The starting design is a 63-residue minibinder with helical and strand segments, and it has no well-defined position on its target, an archaeal Roadblock/LAMTOR2 domain-containing protein. All structures and binding effects described here are calculated, and none has been measured.

Target: MMHMKALKEKLVTALEEMEASDPDIEASAVIRKDGLALASAIKHGDEGLIAAMSAAIYNIGSRAIKELSLGNIQRIMVNGKAGIIVMMGLDDKHILSVVTRPDSNMGLIITELTTTKEKLSKIL

Starting design: MSELEKKAKEIAKKYGVDFNITGGDEAVIIFDVPAENLEEAVKKLEELVEELIKSHKKLKKKQ

In silico complex, binder last:
């Protein structure tokens, strides 16, 4: 098991690489499903707020899909006028959350997220 | 589309939520609301989920 400081540094590096590849990504975080951030790369915003709200939204959505037998959740997207939040599950305990500009190309964003999810899953 | 899925989409629209199923057993949930903050979105989602669960329980009892 990797030391927690080294784990956090590897997670942050992967998030920063993703954000460097797509400047429309303004914030990203690896979040525990209990609402605490393990790592983040935030140009603008509040890490604690992003983590807590992303976990709440993801858990509520996952509960709905499970209770209604609608399959497995692929991702949750919240479209706002000031930005878009996209959340994906990494494993049983972790969520990847990103905040993007409202006019971002979602196809490119989802591709970047999928690539980064694979990197993060190997680190976790 | 199943009756449960149709009912779920009807309820979601009452909350301003587009509910999309992509590929067989995977779901994408899109909240397309003019919300200025995350707290409002969470509250709407919570209310939506409670209504969906109640509606689902009623349908299962009638089957």
């Amino acid at each position: 098991m990797m030391h927690m400081k080294a784990l956090k540094e590897k997670l942050v590096t992967a998030l920063e690489e993703m954000e460097a590849s797509d400047p429309d990504i303004e914030a990203s975080a690896v979040i525990r499903k209990d609402g605490l951030a393990l790592a983040s790369a935030i140009k603008h915003g509040d890490e604690g707020l992003i983590a807590a709200m992303s976990a709440a939204i993801y858990n509520i959505g996952s509960r709905a899909i499970k209770e209604l037998s609608l399959g497995n959740i692929q991702r949750i997207m919240v479209n706002g006028k000031a930005g878009i939040i996209v959340m994906m599950g990494l494993d049983d305990k972790h969520i990847l959350s990103v905040v993007t500009r409202p006019d971002s190309n979602m196809g490119l964003i989802i591709t970047e997220l999928t690539t980064t999810k694979e990197k993060l899953s190997k680190i976790l | 589309m199943s009756e449960l899925e149709k009912k779920a989409k009807e309820i979601a629209k009452k909350y301003g939520v587009d509910f999309n199923i992509t590929g067989g057993d995977e779901a994408v949930i899109i909240f397309d609301v003019p919300a200025e903050n995350l707290e409002e979105a969470v509250k709407k989602l919570e209310e939506l989920v409670e209504e969906l669960i109640k509606s689902h329980k009623k349908l299962k009892k009638k089957q």

Each mutant is built on the best design so far, the incumbent, and compared with it. Substitutions are always in the binder.

The first mutant is p.Leu45Met, in the second helix, where the leucine has no assignable partner. Predicted binding is essentially unchanged. Exchanging one hydrophobic side chain for another leaves the placement uncertain, and the starting design stays.

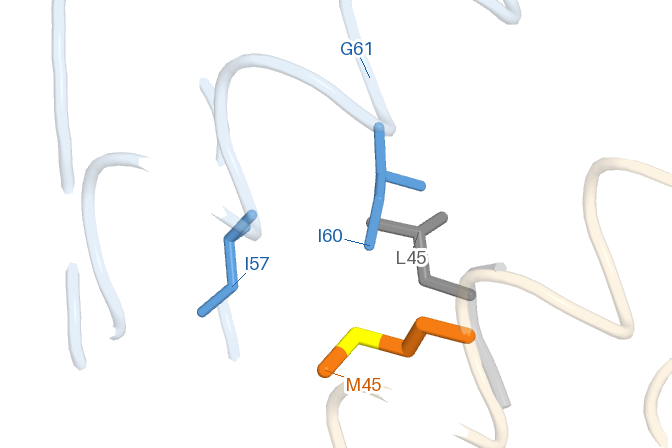
The site of p.Leu45Met near target Ile57, Ile60 and Gly61, with the old side chain gray, the new one orange and target residues blue. Each close-up shows one of several predicted models, with close polar atoms joined by dashes; the text goes by what most predictions agree on, which may be fewer bonds.

Next come p.Ala35Val and p.Glu36Asp in a loop, with p.Glu50Asp in the second helix, again without reliable contacts beforehand. The predicted effect is strongly positive, and this becomes the incumbent. The binder now has a defined pose: Val35 makes a backbone hydrogen bond with target Lys81, Asp36 grazes target Lys81 and Ala82, and Asp50 forms a salt bridge with target Arg63. Anchoring at separate sites may settle the orientation, though no single substitution can take the credit.

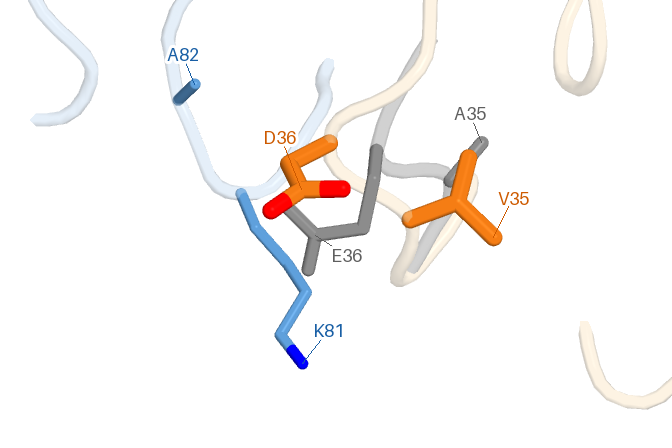
Substitutions p.Ala35Val and p.Glu36Asp beside target Lys81 and Ala82.

The pair p.Glu5Gln and p.Glu26Lys changes a first-helix residue with no persistent target contact and a second-strand residue lying against target Gln74. The calculation favors it, and both are kept. Gln5 stays off the interface and Lys26 still lies against Gln74, so contacts do not explain the gain. The binder's less negative charge might contribute.

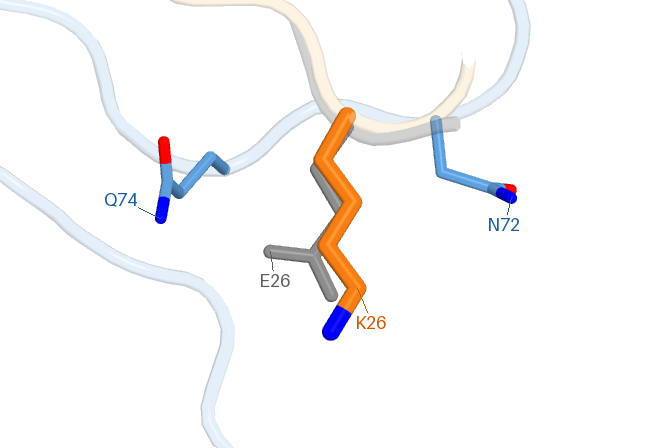
Substitution p.Glu26Lys with target Asn72 and Gln74.

In the second helix, p.Asp50Glu alters the partner of target Arg63, while p.Ile53Leu alters a residue resting on target Arg63 and Glu67. The modelled interface deteriorates sharply. Glu50 only brushes Arg63, Leu53 sits against Glu67 and Leu68, and binder Lys57 loses its salt bridge to Glu67. Weakened charge pairing is a plausible cause, but either substitution could be responsible.

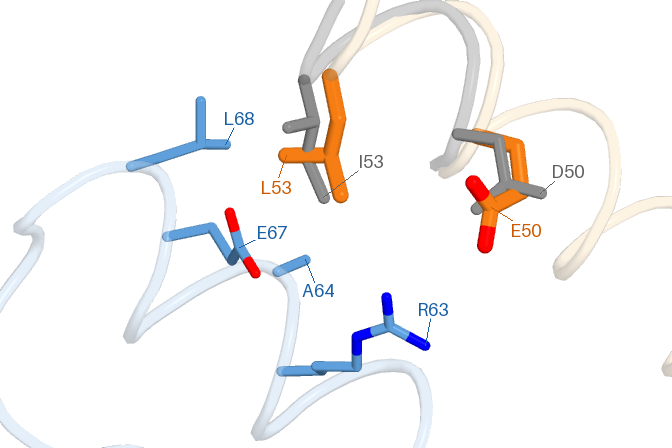
Substitutions p.Ile53Leu and p.Asp50Glu with target Arg63, Ala64, Glu67 and Leu68.

With p.Glu39Asp, a second-helix side chain that packs against target Leu49 and Met53 is shortened. This mutant is expected to be a weaker binder. Asp39 hardly reaches Met53 and leaves Leu49 altogether. The charge is the same, so glutamate's extra methylene probably matters for covering these hydrophobic residues.

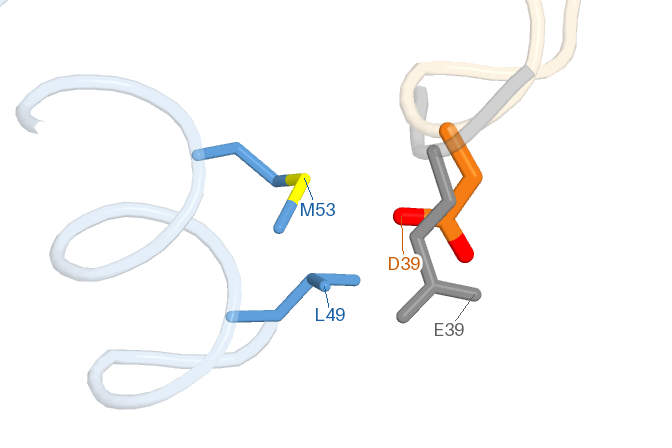
Substitution p.Glu39Asp with target Leu49 and Met53.

Farther along that helix, p.His56Tyr replaces a ring resting on target Leu68. Predicted binding is stronger, and the mutant takes over as incumbent. Tyr56 keeps the Leu68 contact, and binder Lys57 gains packing against target Glu67. The larger aromatic ring likely covers the leucine better.

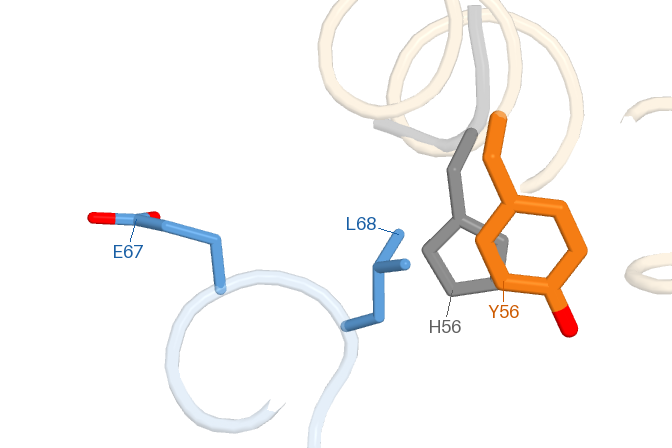
Substitution p.His56Tyr with target Glu67 and Leu68.

The following mutant combines p.Ile29Val with p.Asp50Glu. Second-strand Ile29 packs against target Gly61, Ile65 and Ile76 and makes backbone hydrogen bonds with Arg75 and Met77, while Asp50 pairs with target Arg63. The calculation strongly disfavors the combination. Val29 retains the backbone bonds but packs only against Ile65. Binder Phe31 picks up Ile76, while contacts with target Leu68 and Leu70 are lost elsewhere. Since Glu50 keeps the salt bridge here, suspicion falls on underfilling at position 29, although that change is not isolated.

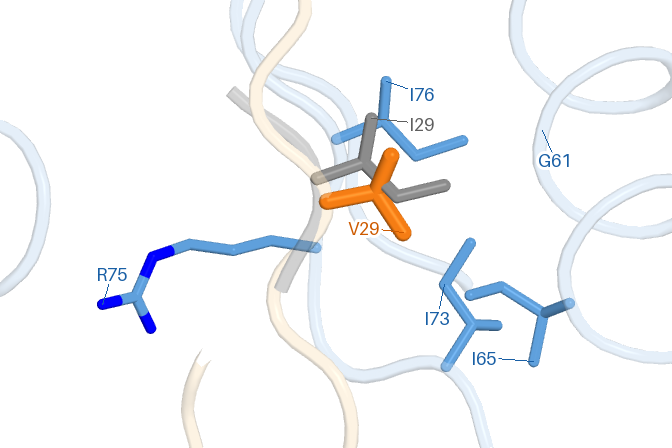
Substitution p.Ile29Val with target Gly61, Ile65, Arg75 and Ile76.

Substitution p.Leu45Ile moves the branch point of a helical side chain that, in the incumbent, packs against target Ile57 and Ile60. The predicted effect is strongly negative. Ile45 touches target Val78 instead, and binder Lys26, Ala27 and Ile53 lose packing against Gln74, Ile65 and Leu68, respectively. Branching next to the backbone appears to fit poorly here, disturbing both strand and helix.

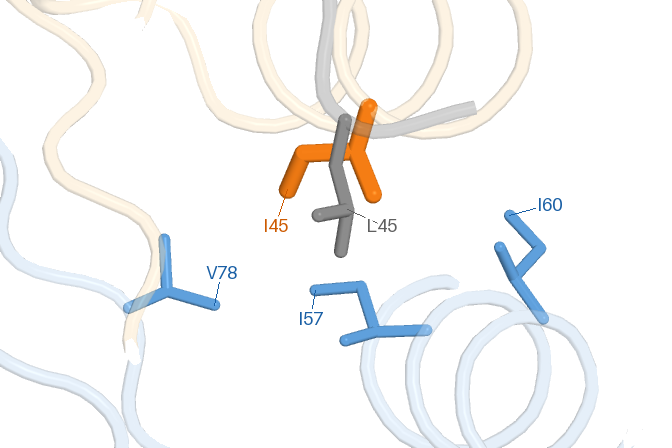
Substitution p.Leu45Ile with target Ile57, Ile60 and Val78.

Back in the loop, p.Val35Ile enlarges the residue whose backbone bonds to target Lys81. Predicted binding is weaker. Ile35 merely skims target Gly80 and Lys81, without the hydrogen bond, perhaps because its extra bulk holds the loops apart.

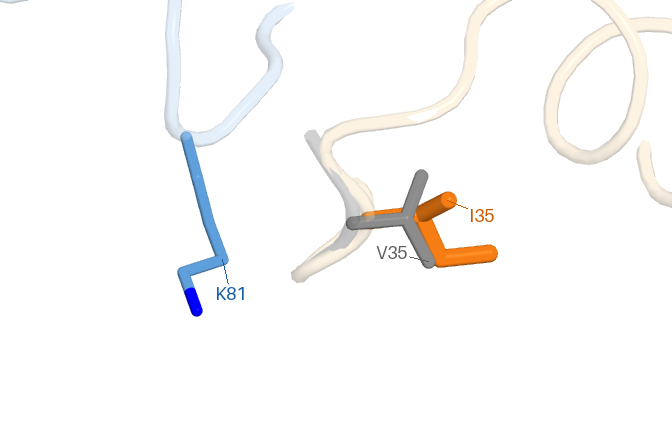
Substitution p.Val35Ile beside target Lys81.

Another mutant joins p.Asp32Asn to p.Leu45Ile. Second-strand Asp32 hydrogen-bonds to and packs against target Asn79, and Leu45 meets target Ile57 and Ile60. It is expected to be a much weaker binder. Asn32 keeps the hydrogen bond but not the packing, and Ile45 again trades its partners for Val78. Isoleucine alone was already costly, so this says little about asparagine.

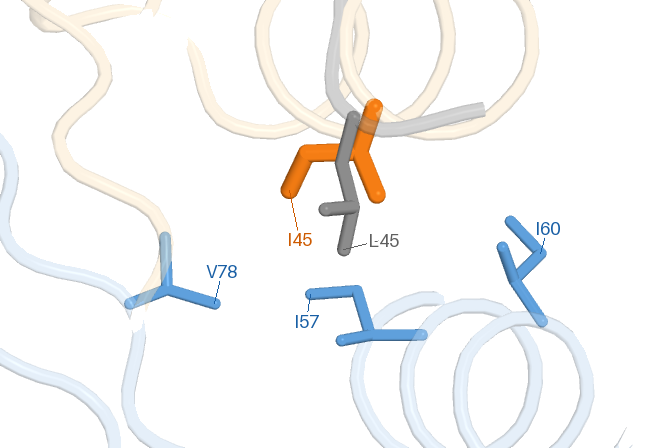
Substitution p.Leu45Ile, here in the double mutant, with target Ile57, Ile60 and Val78.

In p.Ile21Leu with p.Val42Thr, the old residues are a first-strand isoleucine against target Ile65 and Leu70 and a helical valine against target Met53 and Ile57. The modelled interface deteriorates greatly. Leu21 retains only Leu70, and the backbone bond from binder Val35 to Lys81 disappears. Thr42 keeps its partners but brings a hydroxyl into hydrophobic surroundings. Lost packing, buried polarity or both could be at fault.

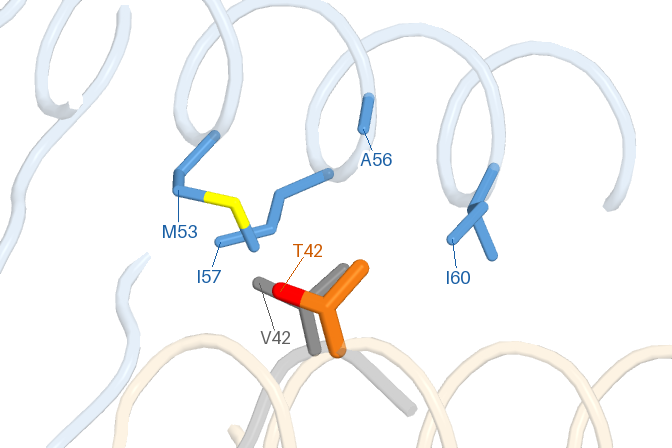
Substitution p.Val42Thr with target Met53, Ala56, Ile57 and Ile60.

Substitution p.Glu46Pro falls midway along the second helix, where glutamate leans on target Ile60. The calculation disfavors it by a wide margin. Pro46 still touches Ile60, but binder Asp32 loses its packing on Asn79 and Val35 its bond to Lys81. Proline cannot donate a helical hydrogen bond, and the resulting distortion presumably spreads.

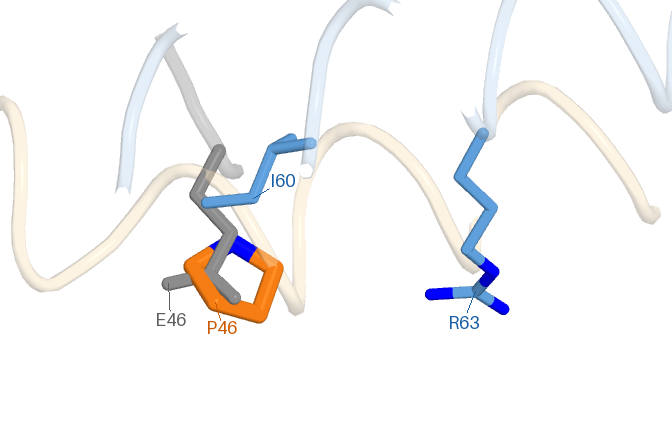
Substitution p.Glu46Pro with target Ile60 and Arg63.

In the same helix, p.Ala41Arg replaces a small residue in glancing contact with target Val78. Predicted binding is far weaker, and the binder no longer has a reliable placement. There is probably no room for a long, charged side chain at this spot.

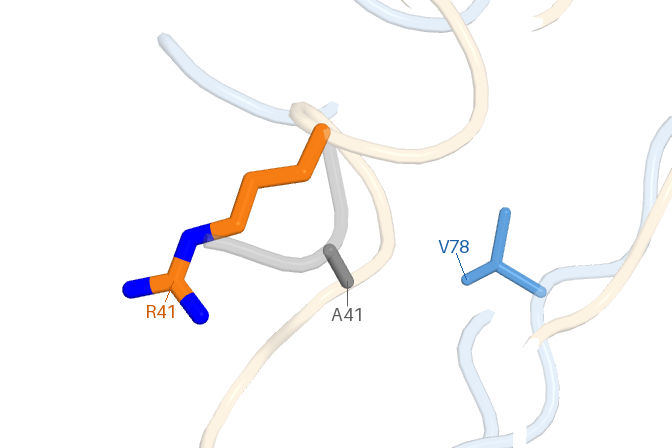
Substitution p.Ala41Arg, laid onto the incumbent's pose, near target Val78.

Substitution p.Leu48Ala trims a second-helix residue that makes no lasting target contact. The predicted effect is large and negative. Ala48 is also off the interface, yet binder Leu45, Ile53 and Lys57 lose packing against target Ile60, Leu68 and Glu67, while binder Phe31 gains target Ile57 and Ile76. The leucine likely supports the binder's core and so positions the helix.

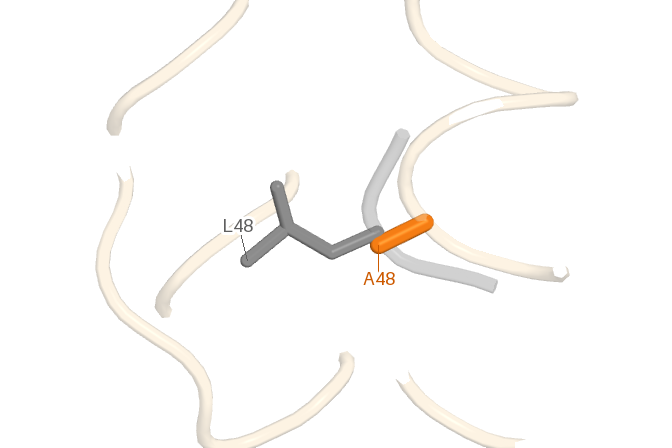
Substitution p.Leu48Ala, with no target residue close enough to draw.

On the second strand, p.Phe31Tyr adds a hydroxyl to a residue that packs against target Val78 and makes backbone hydrogen bonds with Met77 and Asn79. The modelled interface improves, giving a new incumbent. Tyr31 has the same partners as phenylalanine, so the contacts offer no explanation.

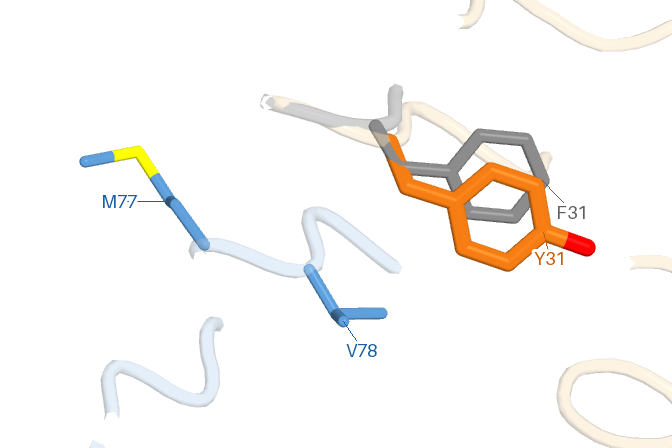
Substitution p.Phe31Tyr with target Met77 and Val78.

A triple mutant carries p.Ile29Ala, p.Tyr31His and p.Glu39Arg. Ile29 and Tyr31 pair with the target strand and together cover Gly61, Ile65, Ile76 and Val78, while Glu39 lies on target Met53. It is strongly disfavored by the calculation, and no dependable pose remains. Stripping hydrophobic bulk from the strand is a likely cause, though the charge reversal may contribute.

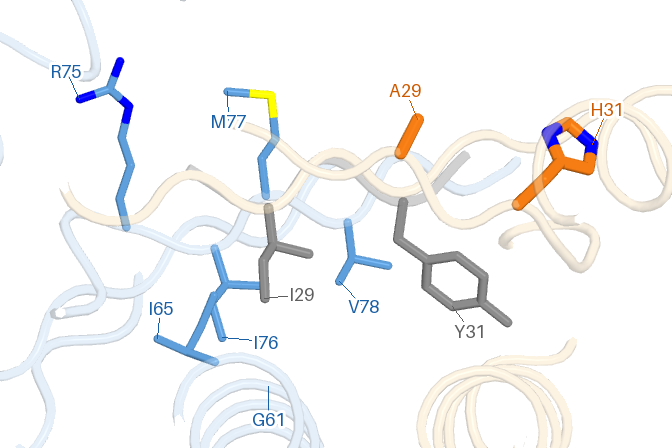
Substitutions p.Ile29Ala and p.Tyr31His, laid onto the incumbent's pose, with target Gly61, Ile65, Ile76, Met77 and Val78.

The pair p.Asp36Trp and p.Leu52Ile changes a loop residue just touching target Lys81 and a helical residue packed against target Leu68. Predicted binding is much weaker, and the placement again becomes uncertain. Tryptophan may crowd the loop, or isoleucine may fit the helix poorly; the two cannot be separated.

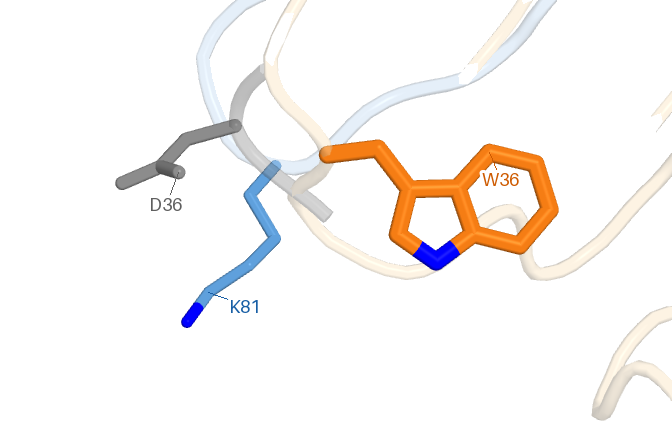
Substitution p.Asp36Trp, laid onto the incumbent's pose, beside target Lys81.

Substitutions p.Lys26Arg, p.Val33Ile and p.Leu52Lys arrive together. Beforehand, Lys26 lightly touches target Asn72 and Gln74, Val33 makes a backbone bond with Asn79, and Leu52 rests on Leu68. This is expected to be a far weaker binder. Lys52 still meets Leu68, but Arg26 and Ile33 have no stable contacts and the pose shifts, bringing binder Asp18 and Phe19 against target Asn79 and Val78. Binder Leu4 and Ile21 leave target Leu70. A charge in this hydrophobic cluster could encourage the rearrangement, but is not tested alone.

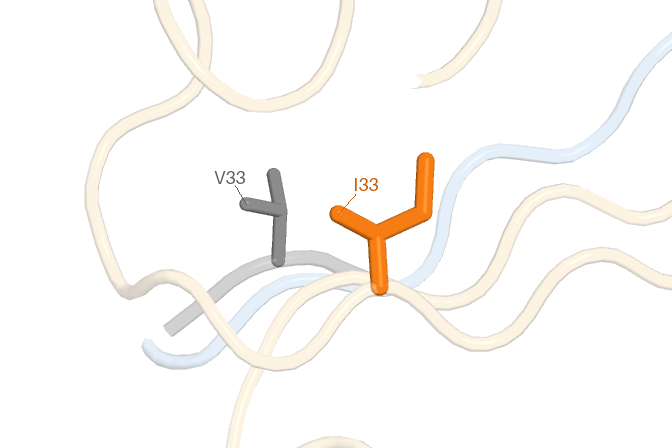
Substitution p.Val33Ile, with the old binder laid onto the new pose and no target residue close enough to draw.

Substitution p.Ala27Asp affects a second-strand residue that packs against target Ile65 and makes backbone hydrogen bonds with Asn72 and Gln74. The predicted effect is strongly negative. Asp27 forms a salt bridge with target Arg75 but gives up alanine's contacts, and binder Asp25 and Asp32 lose hydrogen bonds to Asn72 and Asn79. A carboxylate probably cannot sit against Ile65, and the new bridge seems a poor exchange for strand pairing.

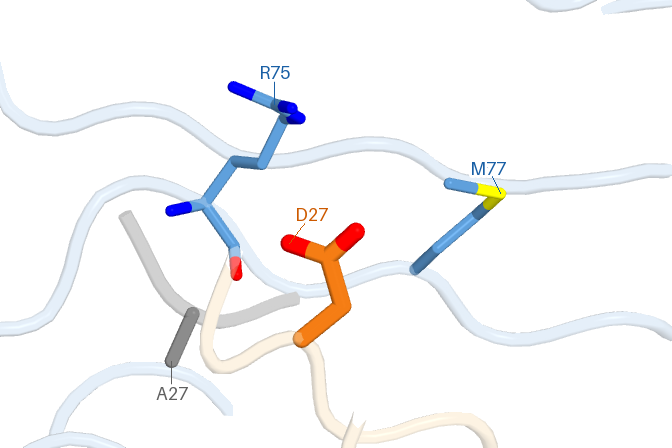
Substitution p.Ala27Asp, with the old binder laid onto the new pose, near target Arg75 and Met77.

The best design overall is therefore the incumbent carrying p.Glu5Gln, p.Glu26Lys, p.Phe31Tyr, p.Ala35Val, p.Glu36Asp, p.Glu50Asp and p.His56Tyr. It has a confidently modelled interface, and its predicted binding is far stronger than that of the start.

Final design: MSELQKKAKEIAKKYGVDFNITGGDKAVIIYDVPVDNLEEAVKKLEELVDELIKSYKKLKKKQ

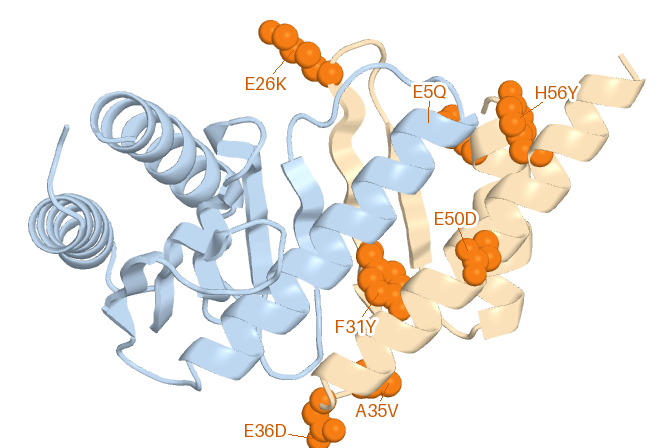
The whole final complex, with the target pale blue, the binder pale orange and side chains that differ from the start as orange spheres.

For this target, the predictions favor a strand laid along its exposed strand edge and a helix covering the adjacent hydrophobic surface. The binder's backbone from Asp25 to Val35 supplies hydrogen bonds along target Asn72 to Lys81. That stretch does best with small, nonpolar alanine at 27, isoleucine at 29 against target Gly61, Ile65 and Ile76, tyrosine at 31 over Val78, and valine at 35.

On the helix, the predictions favor hydrophobic Leu38, Val42, Leu45 and Val49 across target Met53, Ile57, Ile60 and Ala64, with glutamate's reach at 39. Binder Leu52, Ile53 and Tyr56 cover target Leu68, and Leu4 and Ile21 cover target Leu70. Complementary charges sit at the rim, binder Asp50 with target Arg63 and binder Lys57 with target Glu67.

The calculations argue against charge at 27, a large charged residue at 41, isoleucine at 35 or 45, proline within the helix, and trimming the supporting Leu48. Even a conservative substitution can cost predicted binding here, so side-chain shape deserves as much attention as chemical class.